The target was a response regulator from Acidobacteriota.

Target sequence: MNEPKKVLIIDDDIDFVRAIRTLLESSGFVVQSASSGREGINLAQTSNPDLILLDVMMSERTEGFFVLQEMRRIPSLSRTPIIVVSSIYTEEPIFRVDPEAGWLPANLFLAKPIDPARLLAEVRRFTSQSADLEASGTPGKEQR

Starting nanobody sequence: EVQLVESGGGLVQAGGSLRLSCVASGIEKIGPFMAWYRQPPGNERDWVATIVKNRIDYADSVKGRFTVSRDNAKNTLYLQMNSLEPEDTATYYCWDAKYDIWGQGTLVTVSS

The predicted pose of the binder on its target:
């Protein structure tokens, strides 16, 4: 019997977090949330989530990107899938002002307001116990 | 069996209005998290709007023109579409997140 997959939401928008919690819990996920990068990193280390949803626009734009880098340096989190969910349009040149953003191991960027069926599908993809991955050997890089 | 059935689509002139309905059957109550999507001819399905409890979010392309509401007594989700444009031409679908199910769709055609 498989344990339910755990998703950690790191976002200070309470109403957004409630909506996404409703989405994911109704679909069988266990959800935890943190309202800051510091709280988020601490909770990620103690709970070892199967996936992290991270808003890089919580307190300061560069702070969210440092959170990504910091989690990558923590061994237990270095391979944890991270979906960035943000008001920043990720295809904008302004988003590229921080060169370290191009080095971050985020797996997917989704703009707010969120397409919820898309988010659910991506969360399922990144948290599957990889029946598909085990059967076929997934390519090393996943796009969208 | 849970099923969703959309209705209310049709042909309308630009600037006109339509109200779409999504009726759920096989459940006592529609879920707390539902959404409207649309699929323009030859394109992928696009998100239109989400309703979850008291929160409603809209895609930028429809904000101010479309309104989502629900009637729990009728187990029905609505999409009021005003100021329709030819770009709104699509098959419209409702989605219930809890069951991850889609309706059959209802076609909306907006003529110029």

All structures and binding outcomes described here were computed, not measured.

The first mutant carried glycine in place of the binder's Pro32 (numbered sequentially), a CDR1 residue resting against target Thr22. Its predicted hold on the target was looser than that of the starting design, which remained the incumbent. No reliable binding pose emerged, possibly because glycine left no side chain to meet Thr22.

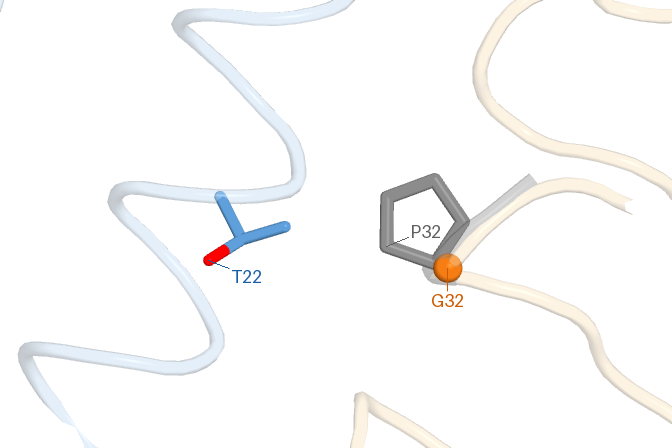
Glycine in place of Pro32, overlaid on the earlier pose beside target Thr22, with the old side chain gray, the new residue orange and the target blue. The close-ups each come from a single predicted structure, whose polar contacts are dashed; the text goes by what most predictions agree on, which may be fewer bonds.

The binder was next given isoleucine in place of CDR3 Ala97, which grazed target Leu23, Ser27 and Leu120. Its modelled grip was thereby loosened, and the mutation was dropped. The complex was poorly defined, suggesting little room there for a branched side chain.

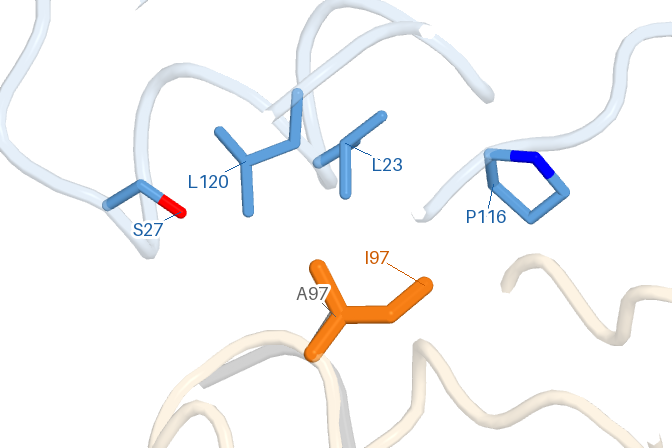
Isoleucine in place of Ala97, overlaid on the earlier pose near target Leu23, Ser27 and Leu120.

Valine, isoleucine and serine then replaced Phe33, Thr50 and Lys53, respectively. Phe33 had packed against target Thr22, Leu23 and Pro116, while Thr50 brushed Pro116 and Lys53 brushed Thr22. These mutations undermined the predicted interaction and were discarded. The binder could not be placed reliably; losing the aromatic ring was a plausible cause, though not an isolated one.

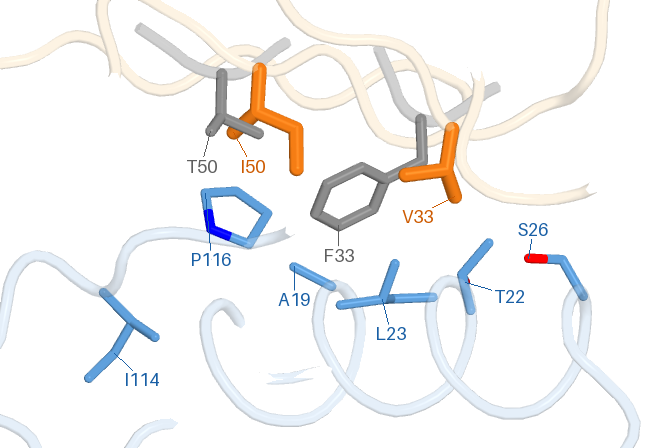
Valine and isoleucine in place of Phe33 and Thr50, near target Thr22, Leu23 and Pro116.

The next mutant had phenylalanine in place of Arg55, arginine in place of Lys98 and asparagine in place of Asp100. Arg55 had lain against target Asp15 and hydrogen-bonded to its backbone, Lys98 had skimmed Ser26, and Asp100 had formed a salt bridge with Arg124. The computed hold was looser, so the incumbent stood. No dependable pose was found, perhaps because neutral asparagine could not preserve the salt bridge.

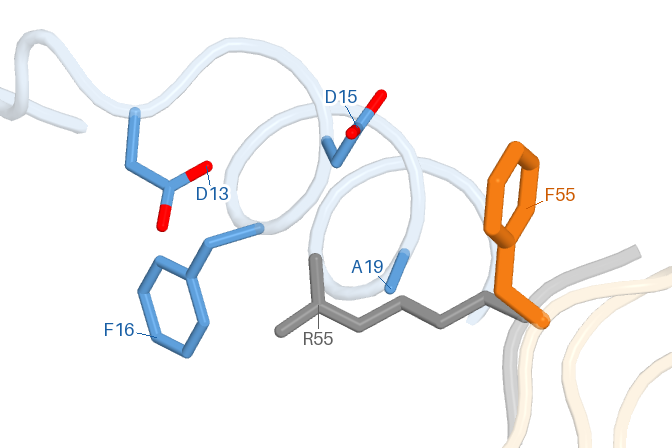
Phenylalanine in place of Arg55, overlaid on the earlier pose near target Asp15, Phe16 and Ala19.

Serine was then put in place of Pro32, isoleucine in place of Val52 and methionine in place of Arg55. The original residues had met target Thr22, both Ala19 and Thr22, and Asp15, respectively. The expected grip weakened, and none was kept. With the binding arrangement unresolved, no single mutation could be blamed.

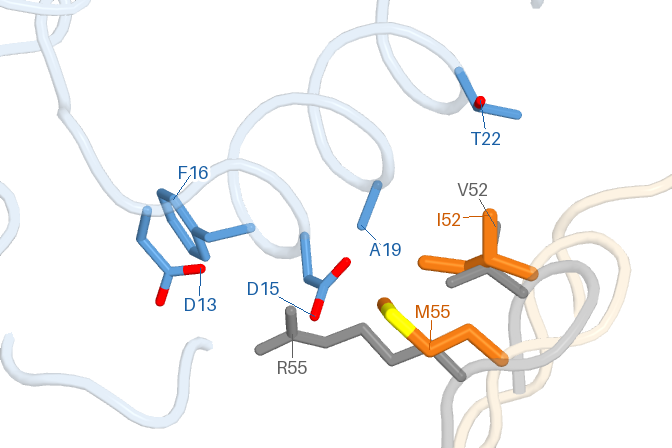
Methionine and isoleucine in place of Arg55 and Val52, near target Asp15, Ala19 and Thr22.

Tryptophan was introduced in place of CDR1 Ala35, which only just reached target Pro116. The modelled interaction was undermined, and alanine stayed. The pose became uncertain, probably because the large indole crowded a region where the binder's Phe33, Trp47 and Trp95 already surrounded Pro116.

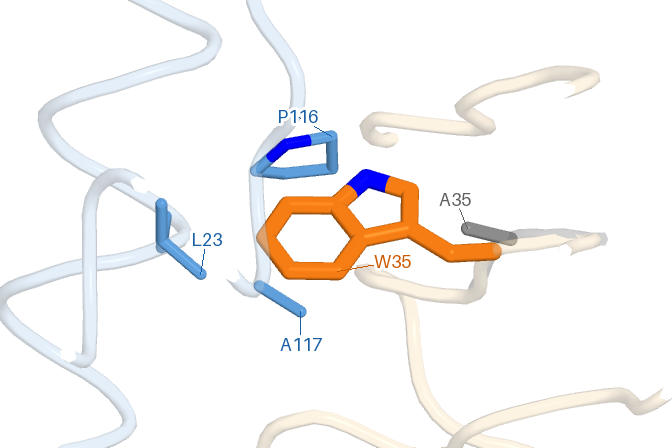
Tryptophan in place of Ala35, overlaid on the earlier pose near target Leu23, Pro116 and Ala117.

Another mutant carried leucine in place of CDR2 Val52, which sat against target Ala19 and Thr22. Its predicted hold was looser, and it was set aside. No convincing complex formed. Like the earlier isoleucine, leucine may have been too large to fit against this target helix.

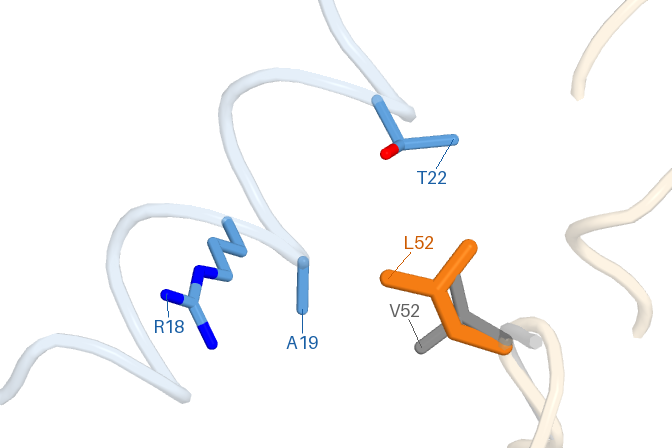
Leucine in place of Val52, overlaid on the earlier pose near target Arg18, Ala19 and Thr22.

The binder was then altered by serine in place of Asp57, a CDR2 residue with no persistent target contact. Its computed grip was greatly tightened, and this mutant became the incumbent. Ser57 made no lasting contact either, so direct contacts did not explain the gain. Removing a negative charge may have helped CDR2 approach the acidic target Asp15, with which binder Arg55 now formed a salt bridge.

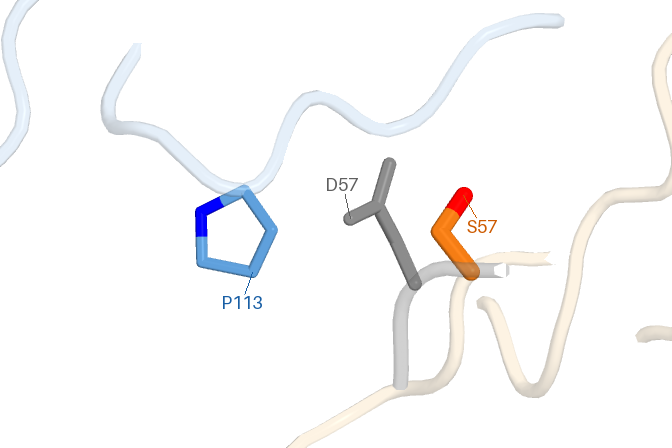
Serine in place of Asp57, with target Pro113.

On this background, tyrosine replaced Phe33, phenylalanine replaced Arg55 and asparagine replaced Asp100. Phe33 had contacted target Thr22, Leu23 and Pro116, while Arg55 and Asp100 had paired with Asp15 and Arg124. The predicted interaction was severely undermined, and the mutant was rejected. It had no trustworthy pose. A hydroxyl on a largely nonpolar patch, or the lost pairing with Arg124, could have been responsible, but the effects were not separated.

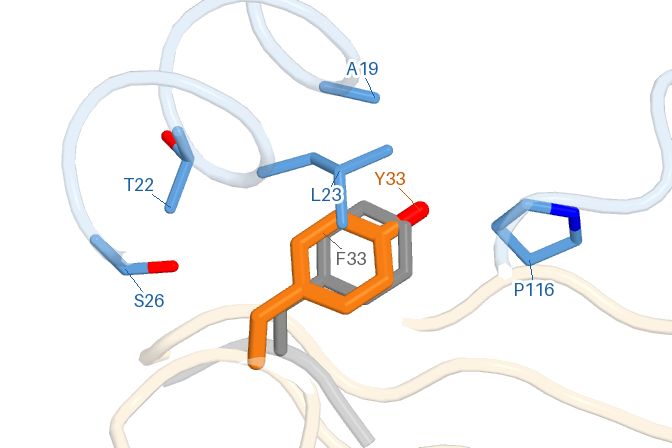
Tyrosine in place of Phe33, near target Thr22, Leu23 and Pro116.

The next mutation was tyrosine in place of Arg55, the CDR2 partner in the salt bridge with target Asp15. The modelled hold was tighter, and the mutant became the incumbent. Tyr55 packed against Asp15, Phe16 and Ala19. Covering this broader, partly hydrophobic helix face apparently outweighed an exposed ion pair, which suggested that the earlier mutants with phenylalanine here had suffered from their accompanying mutations.

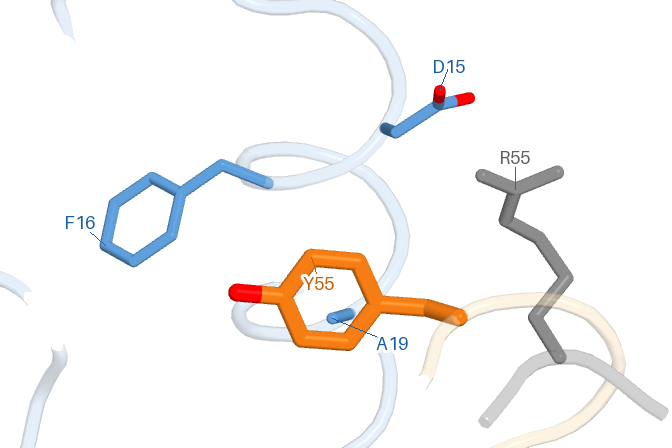
Tyrosine in place of Arg55, with target Asp15, Phe16 and Ala19.

Lysine was then placed at the position of Ala97, which lightly touched target Leu23 and Ser27. The expected grip was loosened sharply, and alanine was retained. The binder had no well-defined placement. Together with the isoleucine result, this pointed to limited space, with burial of a charge perhaps adding to the cost.

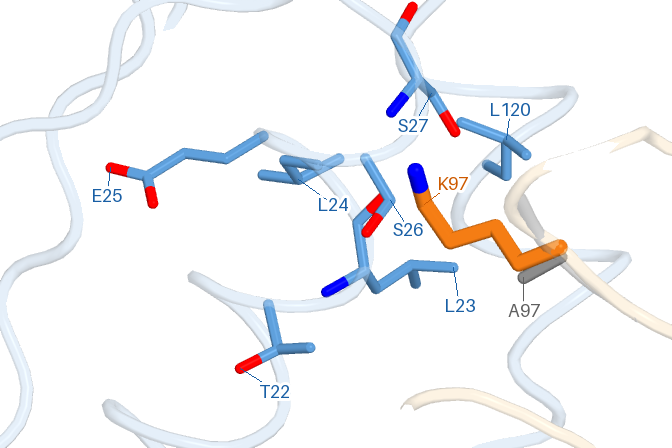
Lysine in place of Ala97, overlaid on the earlier pose near target Leu23, Ser27 and Leu120.

Glutamate was tried in place of Pro32, which still leaned on target Thr22. The predicted interaction was essentially undisturbed, and the incumbent was kept. Glu32 only grazed Thr22, while binder Trp47 gained contact with target Ile114. Proline thus appeared dispensable on this background, although the contacts did not explain why glutamate was tolerated when glycine earlier was not.

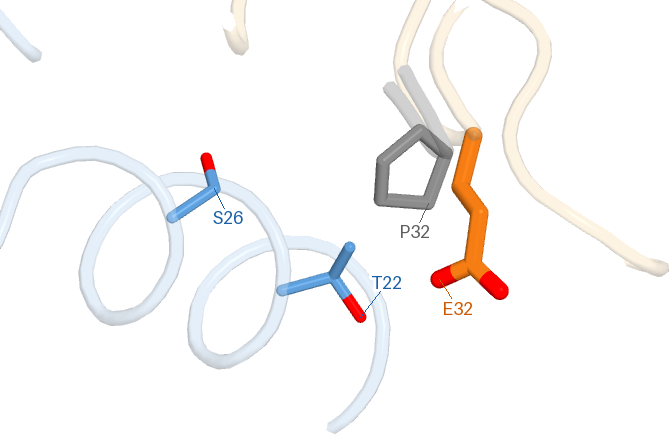
Glutamate in place of Pro32, with target Thr22 and Ser26.

A further mutant combined leucine in place of Met34, serine in place of Val52 and glycine in place of Lys53. Only Val52 had made steady contacts, with target Ala19 and Thr22. The computed hold was tighter, and all three were carried forward. Ser52 touched Ala19 alone, Leu34 and Gly53 made no steady contacts, and binder Trp47 gained target Ile114. Smaller CDR2 residues may have let the binder settle closer, consistent with the larger residues tried at position 52, but no mutation could be credited individually.

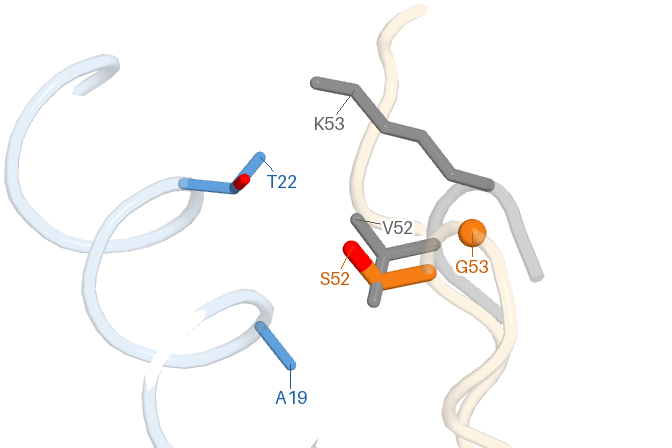
Serine and glycine in place of Val52 and Lys53, near target Ala19 and Thr22.

The binder was next given phenylalanine in place of Tyr55, which covered target Asp15, Phe16 and Ala19. Its modelled grip stayed about as it was, and tyrosine was kept. Phe55 met the same residues, implying that the ring mattered more than the hydroxyl.

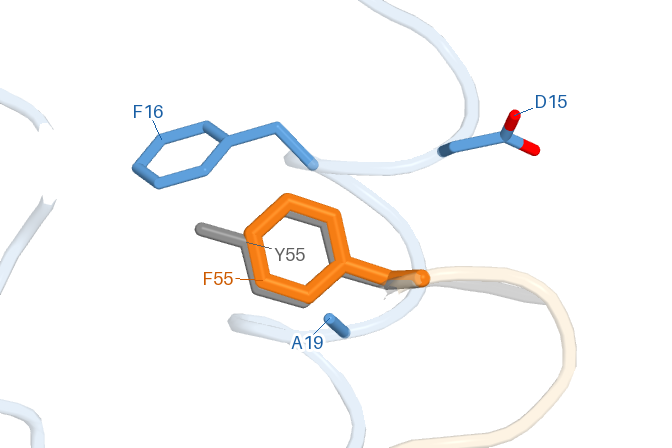
Phenylalanine in place of Tyr55, with target Asp15, Phe16 and Ala19.

Asparagine was put in place of CDR2 Tyr58, which made glancing contact with target Pro113. The predicted interaction was practically unaffected, and the incumbent stood. Asn58 likewise just reached Pro113, suggesting that this peripheral side chain contributed little.

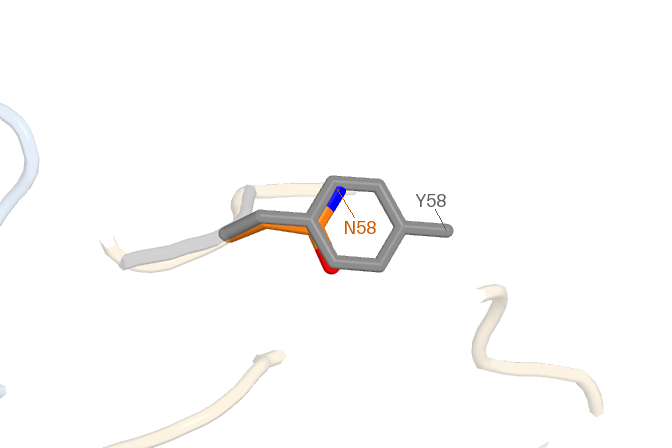
Asparagine in place of Tyr58, with no target residue close enough to be drawn.

The best design overall carried Leu34, Ser52, Gly53, Tyr55 and Ser57. It was predicted to bind far better than the starting nanobody, through a confidently modelled interface.

Final sequence: EVQLVESGGGLVQAGGSLRLSCVASGIEKIGPFLAWYRQPPGNERDWVATISGNYISYADSVKGRFTVSRDNAKNTLYLQMNSLEPEDTATYYCWDAKYDIWGQGTLVTVSS

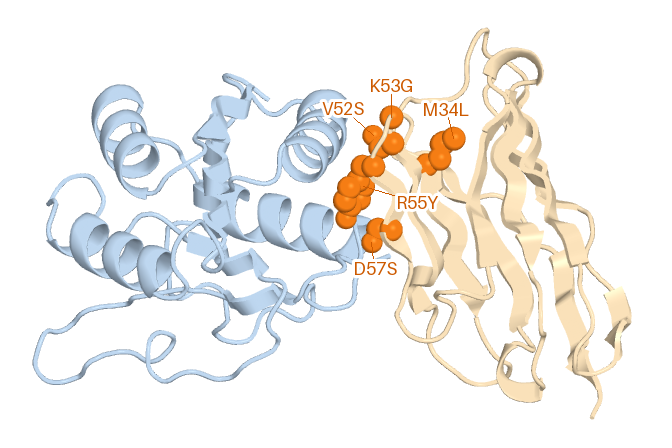
The final complex, with the target pale blue, the binder pale orange and side chains differing from the start as orange spheres.

For this target, the predictions favored aromatic packing supported by a few polar contacts. Binder Phe33 covered target Ala19, Leu23 and Pro116; Trp95 covered Leu23, Pro116, Ala117 and Leu120; and tyrosine or phenylalanine at position 55 lay across Asp15, Phe16 and Ala19. In the framework, Trp47 spanned target Pro113 to Pro116, Trp102 met Ala117, and Tyr37 hydrogen-bonded to Asp115 and the Ala117 backbone. These tryptophans and Tyr37 were never varied, so their importance was inferred from contacts alone, and binder Glu44 remained near the like-charged target Glu142, also untested.

The predictions further favored small residues at binder positions 35, 52 and 97, and neutral serine over aspartate at 57, whereas positions 32 and 58 allowed some variation. They argued against added bulk at those small sites and, less certainly because these mutations were never made alone, against replacing Phe33 or removing the charge that paired Asp100 with target Arg124.